Mutating a minibinder against RraB

The site on RraB, a bacterial inhibitor of ribonuclease E, posed a problem of mixed chemistry. Its strands carried aromatic rings among charged side chains, with a basic stretch of helix and a loop of small residues nearby. Covering such a surface costs its polar groups their water, so a binder has to offer them other partners. All structures and binding outcomes here came from computational prediction, and none was measured in an experiment.

Target sequence: MTQTLNRLRKLQITDDEELKLEYFFYTNTQNKAAQLAAEMEKLHYTVKHGVSAGDKNLFIVTGWTTRMKMSDEIVRKWTNKMCETGYIFDCEFDGWETNPDQDDSE

Starting binder, 63 residues: NRLRDFLERFGLAEYRDYSVEELASMSSAELRGLYEISAAKGKVSNYASFRDEFDSAVEEALQ

Computed backbone of the complex, before any changes:
């Protein structure tokens, strides 16, 4: 996670830029994945879930957040909230990615 | 060959027929899938380390 922010700094993305984050969770049942997906929709995140490419008994939950500032503090607080939400739904938070070239007109 | 070493180290031997260009052009979703395969084989435990190794191997191969 910290390494992803380092990549953004190399591309000169400042703390004040707002980006959507692509998030990733894994869990061991489709029901847990579906329940977390519904929770992500309540946050107005896009979400999808399905079987992991590496293991037929593992399920991924992934999507994109709403825009947030890329400051270390905001991303750390968001990461902590994602870890806590994952714990509640028995889904393991596995970090985030982003795209620095997001289109604001959407 | 550094890229072939990466594929072998991370349990991705089935991707040995991909060109450097094909690997370099993989999307975020495709790279996540490779990570999932490697992690399921116990070859890596976090995506950031996987991604750094992949990016380094591809960059060297494109030189």
């Amino acid at each position: 996670m910290t390494q992803t922010l380092n990549r953004l700094r190399k591309l000169q993305i400042t703390d004040d830029e707002e980006l959507k984050l692509e998030y990733f969770f894994y869990t061991n049942t489709q029901n847990k994945a579906a329940q977390l997906a519904a929770e992500m929709e309540k946050l107005h995140y896009t979400v999808k879930h399905g079987v992991s490419a590496g293991d037929k008994n593992l399920f991924i939950v992934t999507g994109w957040t709403t825009r947030m500032k890329m400051s270390d503090e905001i991303v750390r607080k968001w990461t902590n909230k994602m870890c806590e939400t994952g714990y509640i739904f028995d889904c393991e938070f596995d970090g985030w990615e982003t795209n620095p070239d997001q289109d604001d007109s959407e | 060959n550094r890229l072939r070493d990466f594929l072998e180290r991370f349990g991705l031997a089935e991707y040995r027929d991909y060109s450097v260009e094909e690997l370099a052009s993989m999307s975020s979703a495709e790279l996540r899938g490779l990570y999932e395969i490697s992690a399921a084989k116990g070859k890596v435990s976090n995506y950031a380390s996987f991604r750094d190794e992949f990016d380094s191997a591809v960059e060297e191969a494109l030189q």

The starting binder had no reliably modelled position on the target. Each step mutated the running best and was compared with it.

Step 1, R32Q+R51M, was predicted to weaken binding. It replaced arginines in the binder's helices 3 and 4 with neutral side chains. Neither design docked convincingly, so the comparison was uncertain and no contact could explain it. The starting sequence was kept.

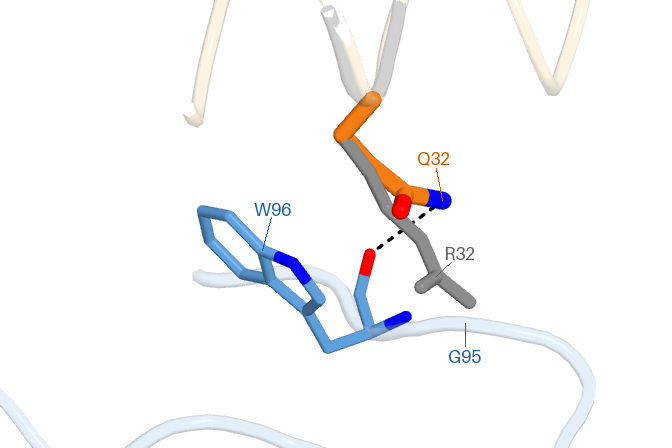
R32Q near target Gly95 and Trp96, with the old binder laid onto the new pose; in close-ups the old side chain is gray, the new one orange and target residues blue. The close-ups each come from a single predicted structure, whose polar contacts are dashed; some don't hold up in repeat predictions, and the text doesn't count them.

In step 2, S56A strengthened predicted binding and became the running best. The binder now took up a defined position, although its Ala56, in helix 4, made no lasting contact with the target. Alanine favors helices more than serine does, so the benefit may have come from steadying the binder's own fold.

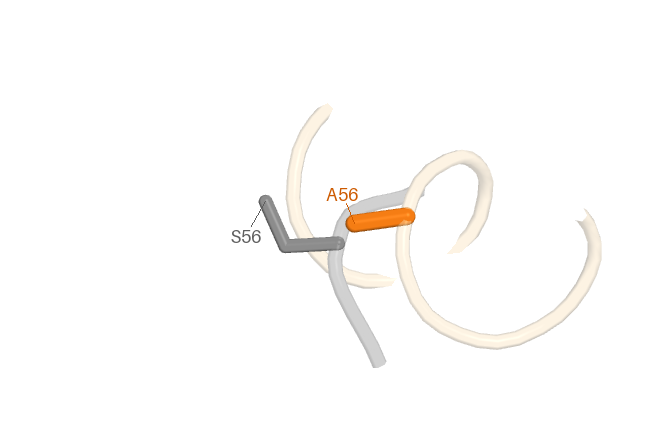
S56A, with no target residue close enough to be drawn.

Step 3 tried R51K, which was predicted to weaken binding greatly. Binder Arg51 in helix 4 had formed a salt bridge with target Glu97, and with lysine the docking became unreliable. Lysine keeps the charge but has less reach and fewer hydrogen-bond donors, which may have mattered in this particular background. Arginine stayed.

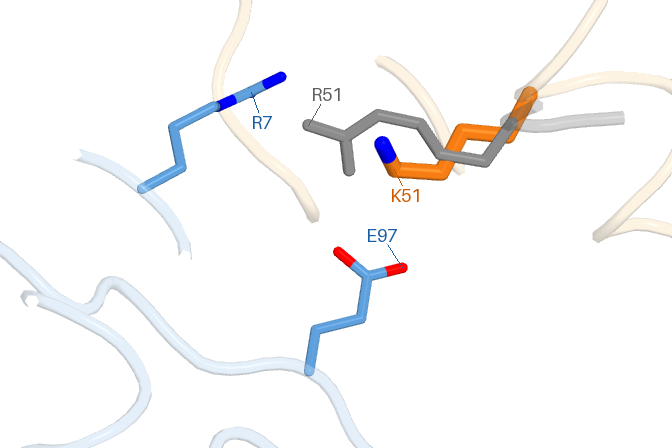
R51K with target Arg7 and Glu97.

With S49D in step 4, predicted binding was essentially unchanged. Neither residue at this helix 4 position held a contact with the target. Elsewhere, binder Tyr47 lost its hydrogen bond to target Glu97, and binder Asp52 its salt bridge to target Arg7, losses that the outcome did not reflect. The mutation was not kept.

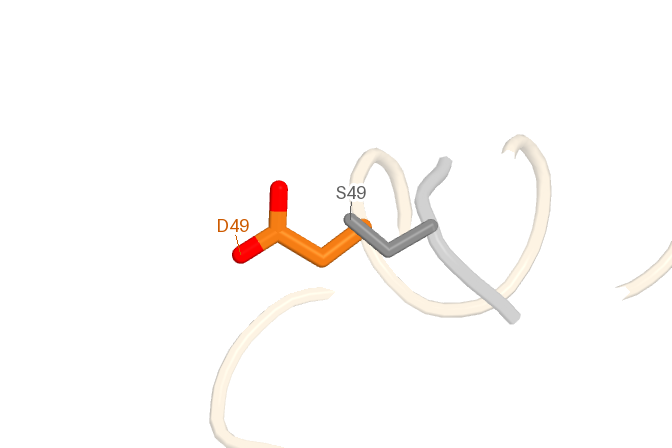
S49D, with no target residue near enough to show.

Step 5, E36N+A40G, brought a large drop in predicted binding. In helix 3, binder Glu36 had hydrogen-bonded to and lain against target Tyr26 and Ser52, and had also bonded to the backbone of target Ala53. Binder Ala40 had rested on target Gly54. Asparagine is shorter and uncharged, while glycine removes a methyl group and loosens a helix. Either could explain why the variant found no dependable position, and both were dropped.

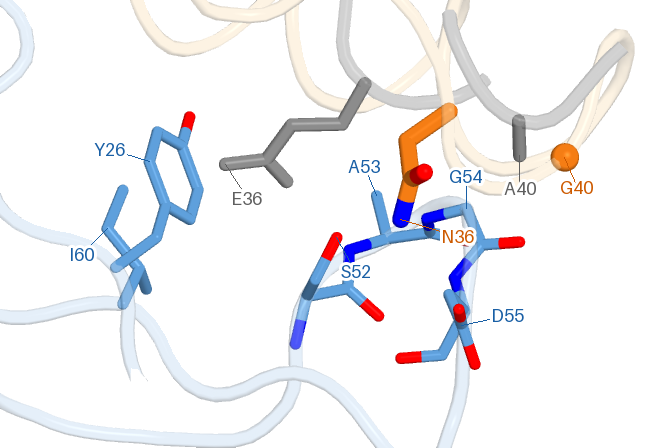
E36N+A40G near target Tyr26, Ser52, Ala53 and Gly54, with the variant laid onto the earlier design's pose.

F10Y+Y18K+A29S, in step 6, was predicted to strengthen binding. Binder positions 10, in helix 1, and 18, in a loop, had no persistent target contact before or after. Ser29 in helix 3 just reached target Lys48, which alanine had not. Binder Ala48 settled against target Gln3 and binder Arg51 against target Glu97, while hydrogen bonds from binder Ser28 to target Glu22 and from binder Tyr47 to target Glu97 disappeared. This mixed exchange did not single out a cause. All three mutations were carried forward.

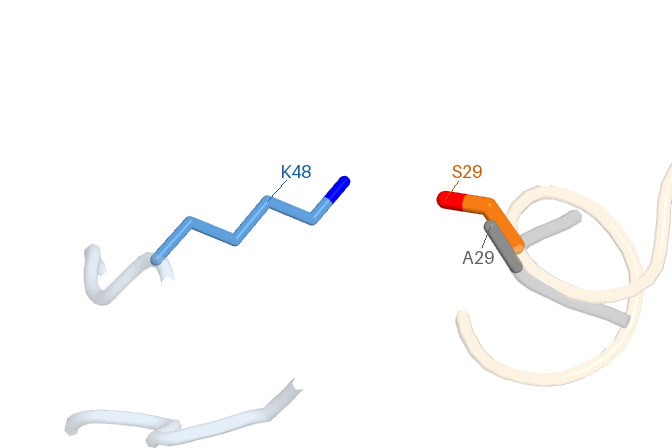
A29S with target Lys48.

Step 7 combined N46D+R51K+D55K, and predicted binding became much stronger. Binder Arg51 had bridged to target Glu97 and hydrogen-bonded to target Thr4, but it had also pressed against the like-charged target Arg7. Lys51 kept the salt bridge and packing with Glu97, avoided Arg7, and hydrogen-bonded to target Asn99 and the backbone of Thr98. At binder position 55 in helix 4, lysine gave up the aspartate's salt bridge to Arg7 and only brushed Asn99. Loop position 46 lost its faint contact with target Gln3.

The rest of the interface shifted too. Binder Ser28 and Ser29 hydrogen-bonded to target Glu22 and Lys48 respectively, and binder Tyr47 lay against target Phe24, while binder Ala48 left target Gln3. Since R51K alone had done poorly in step 3, its effect appeared to depend on the surrounding sequence. The three mutations entered the running best together.

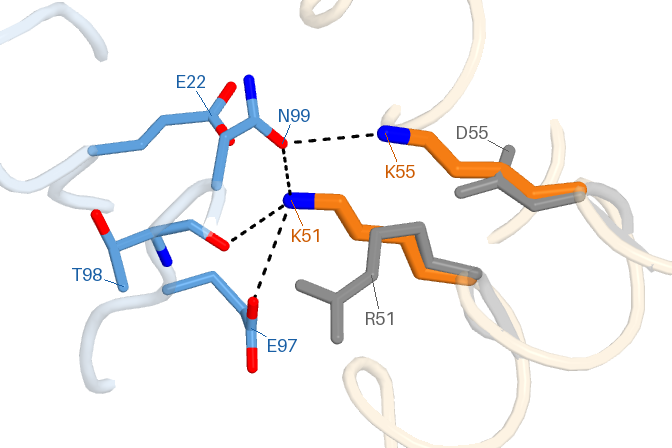
R51K+D55K near target Glu22, Glu97, Thr98 and Asn99, with the old binder laid onto the new pose.

In step 8, E36Y+I37Q+Y47F was predicted to weaken binding sharply. Binder Glu36 had bonded to target Tyr26 and the Ala53 backbone, binder Ile37 beside it had covered Ala53, and binder Tyr47 in helix 4 had leaned on target Phe24 and Glu97. The variant swapped a carboxylate for a bulky ring, made a nonpolar contact polar and removed a hydroxyl. It had no trustworthy pose from which to separate these effects, and it was set aside.

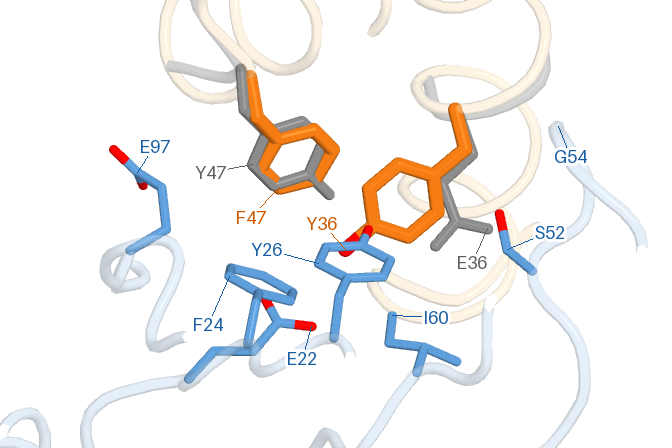
E36Y+Y47F near target Phe24, Tyr26, Ser52 and Glu97, with the variant laid onto the earlier design's pose.

Step 9, I37Q+K51R, left predicted binding far weaker and the docking unresolved. Glutamine was probably a poorer partner than isoleucine for the methyl group of target Ala53. Restoring arginine may also have disturbed the bonds that binder Lys51 made with target Glu97, Thr98 and Asn99. Neither mutation was kept.

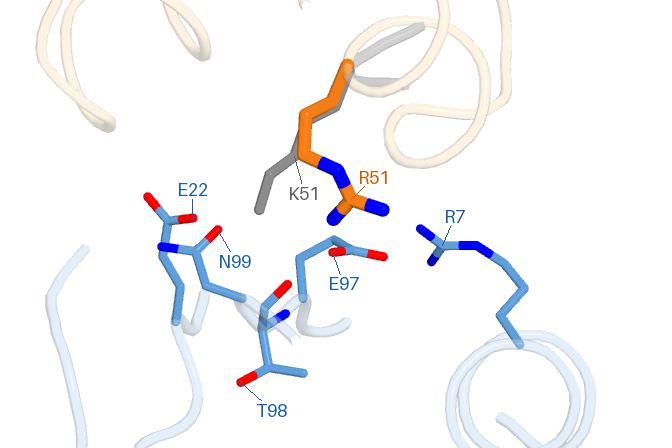
K51R near target Arg7, Glu97, Thr98 and Asn99, with the variant laid onto the earlier design's pose.

For R32I+E36N+K55P in step 10, the prediction was a severe weakening of binding. Binder Arg32 in helix 3 had lain on target Phe24, hydrogen-bonded to Tyr26 and formed a salt bridge with Asp94. Isoleucine could offer nonpolar surface but neither polar interaction. Binder Glu36 was again shortened, and although binder Lys55 had only grazed the target, proline there could have distorted helix 4. With no clear pose to distinguish these causes, the set was discarded.

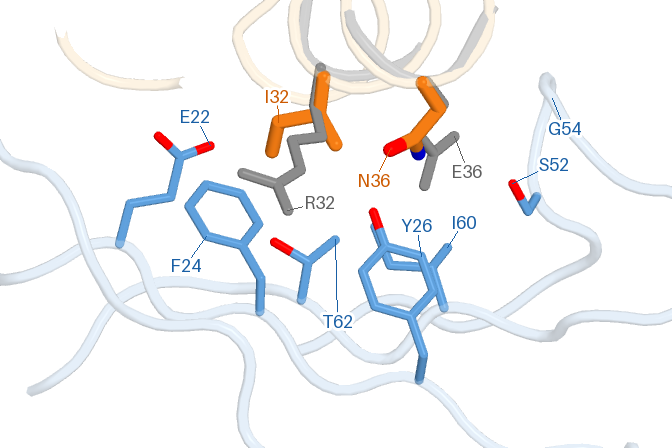
R32I+E36N near target Phe24, Tyr26 and Ser52, with the variant laid onto the earlier design's pose.

Step 11 introduced E36I+A48H+K51H, which was also predicted to weaken binding greatly. Isoleucine's side chain could not make the hydrogen bonds of binder Glu36, and histidine, short and mostly neutral, was an unlikely substitute for binder Lys51 opposite target Glu97. Binder Ala48 in helix 4 had lightly touched target Arg7 and Glu97, where a ring may not have fitted. The complex became uncertain and the running best stood.

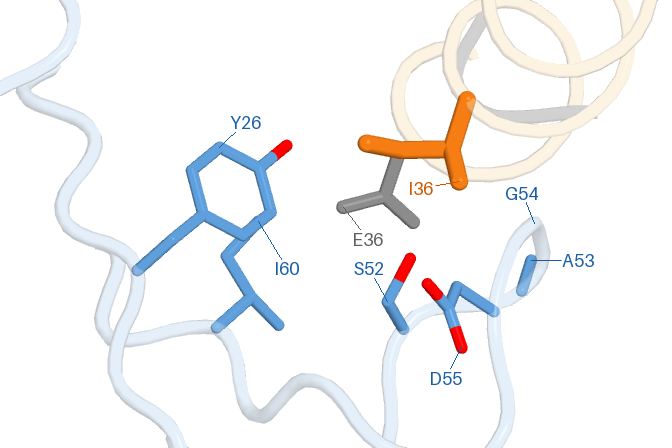
E36I near target Tyr26, Ser52 and Ala53, with the variant laid onto the earlier design's pose.

S29Y+E36Y, in step 12, cut predicted binding steeply. Binder Ser29 had hydrogen-bonded to target Lys48, and binder Glu36 to target Tyr26 and the Ala53 backbone. Tyrosine can form hydrogen bonds too, but its hydroxyl sits beyond a large rigid ring and probably could not reproduce that geometry. No convincing pose remained, and the pair was dropped.

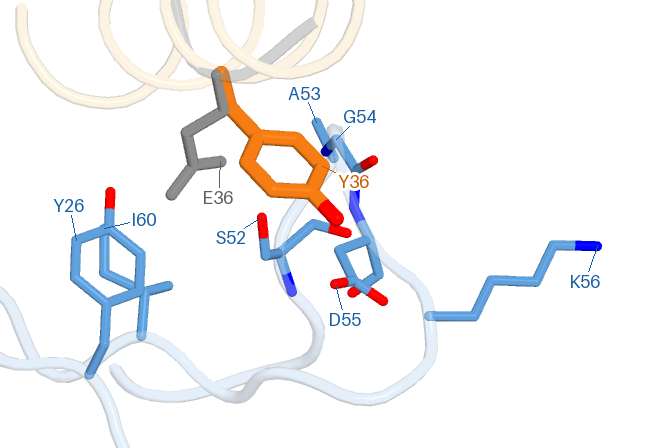
E36Y near target Tyr26, Ser52, Ala53 and Gly54, with the variant laid onto the earlier design's pose.

Step 13 made R32L+Y47S+A48W, and modelled binding weakened drastically. Binder Arg32 and Tyr47 had both covered target Phe24. Leucine could not pair with target Asp94, serine removed the ring at position 47, and tryptophan put great bulk where alanine had sat near target Arg7 and Glu97. Any of these might have unseated the binder, and none was retained.

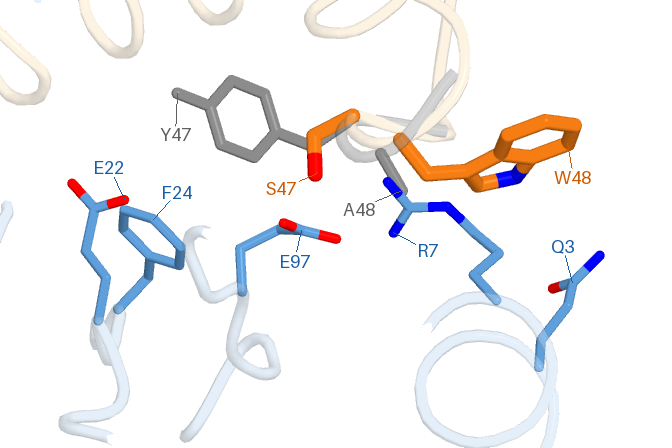
Y47S+A48W near target Arg7, Phe24 and Glu97, with the variant laid onto the earlier design's pose.

In step 14, R32Y+A48L+D52Y was predicted to make binding much weaker. The tyrosines removed the charges behind two salt bridges, from binder Arg32 to target Asp94 and from binder Asp52 in helix 4 to target Arg7, while leucine enlarged position 48. Added hydrophobic surface apparently could not compensate. The variant lacked a reliable pose and was not kept.

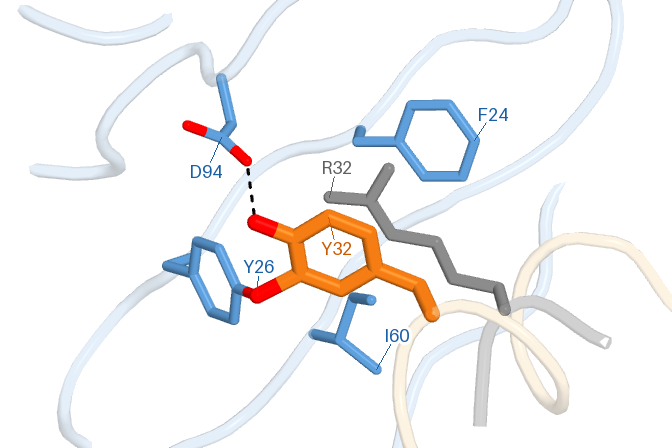
R32Y with target Phe24, Tyr26, Ile60 and Asp94.

Step 15, S29A+R32T+I37V, produced a large predicted loss of binding. Each mutation trimmed a helix 3 contact: the hydroxyl that met target Lys48, the long charged chain that reached target Phe24, Tyr26 and Asp94, and some of the bulk over target Ala53. The docking was too uncertain to show which mattered most, and the running best was unchanged.

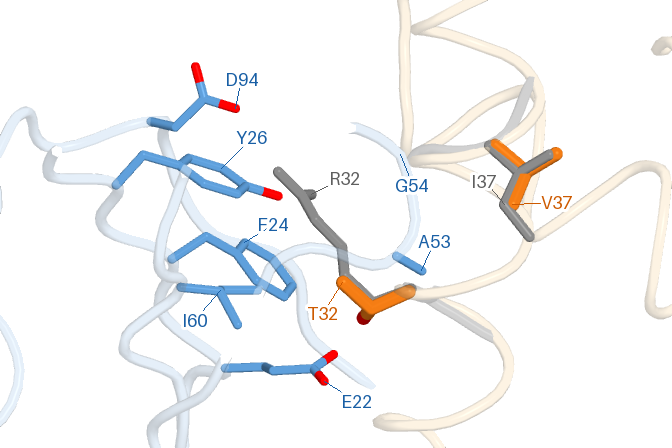
R32T+I37V near target Phe24, Tyr26, Ala53 and Asp94, with the variant laid onto the earlier design's pose.

Step 16 tested I37Y alone, and it was predicted to weaken binding greatly. Binder Ile37 had sat snugly on target Ala53, whereas tyrosine only skimmed Ala53 and Gly54. The larger side chain thus gave less contact, suggesting that a compact aliphatic shape suited this loop better than a flat ring. Isoleucine stayed.

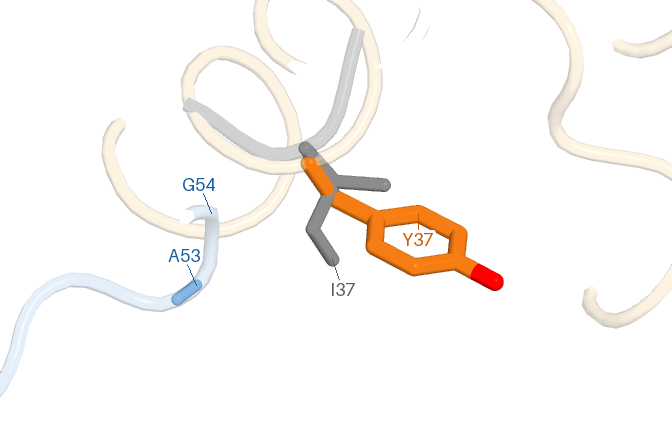
I37Y with target Ala53 and Gly54.

L31I+S49D, in step 17, strengthened predicted binding. Binder position 31 in helix 3 made no regular target contact with either side chain. Binder Asp49 formed a salt bridge with target Lys10, where serine had held no contact, although binder Lys51 came close to the like-charged target Arg7. The bridge was a plausible source of the gain, but S49D had made no difference in step 4, so L31I or the intervening mutations may have enabled it. Both mutations were carried forward.

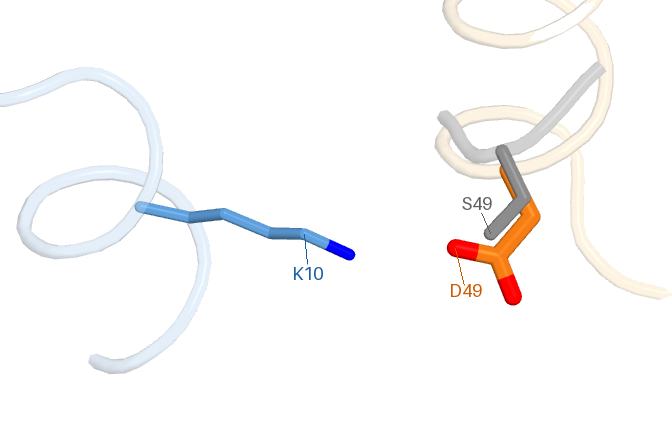
S49D with target Lys10.

Step 18, E36D+A48L, was predicted to weaken binding heavily. Aspartate kept the charge of binder Glu36 but was one carbon shorter, perhaps too short to reach both target Tyr26 and the Ala53 backbone. Binder Ala48 by then rested directly on target Arg7, so leucine may have crowded it. The pose was no longer dependable, and neither mutation was adopted.

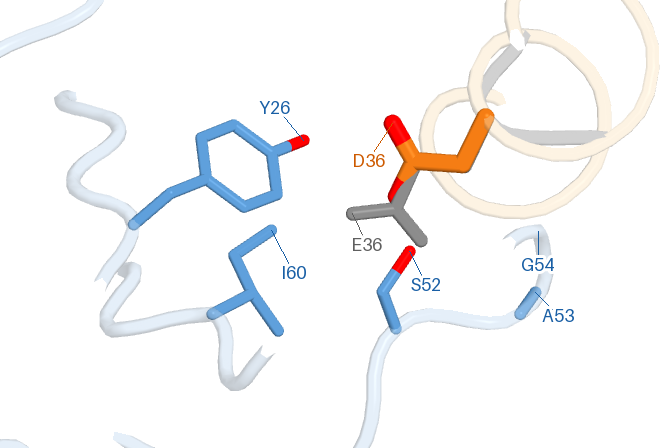
E36D near target Tyr26, Ser52 and Ala53, with the variant laid onto the earlier design's pose.

The best design overall came from step 17 and carried F10Y+Y18K+A29S+L31I+N46D+S49D+R51K+D55K+S56A. It had a confidently modelled interface and was predicted to bind far more strongly than the start.

Final binder: NRLRDFLERYGLAEYRDKSVEELASMSSSEIRGLYEISAAKGKVSDYADFKDEFKAAVEEALQ

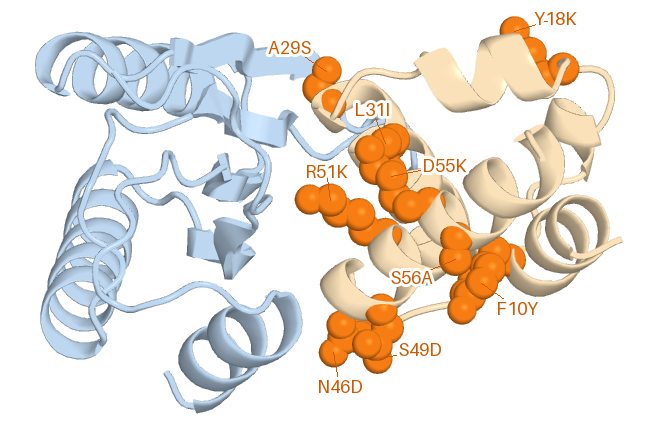
The whole final complex, with the target pale blue, the binder pale orange and side chains that differ from the start as orange spheres.

The predictions favored an interface carried by binder helices 3 and 4. On helix 3, they favored serines at 28 and 29 to hydrogen-bond with target Glu22 and Lys48, and a long, positive Arg32 to span target Phe24, Tyr26 and Asp94. Binder Glu36 supplied a carboxylate with the reach to bond to target Tyr26 and the Ala53 backbone. Compact nonpolar side chains, binder Ile37 and Ala40, covered target Ala53 and Gly54.

On helix 4, the predictions favored an aromatic Tyr47 over target Phe24 and Glu97, a small Ala48 against target Arg7, and acids at 49 and 52 facing target Lys10 and Arg7. Position 51 called for a positive charge opposite target Glu97, with lysine favored only in the later background. Alanine at 56 seemed to help indirectly.

The predictions disfavored replacing binder Arg32 or Glu36, enlarging Ala48, and putting tyrosine at 37. Only the last of these was tested alone, so the others remained inferences from combined mutations. Overall, side chains with the charge and length to meet this site's polar groups were favored over added hydrophobic bulk.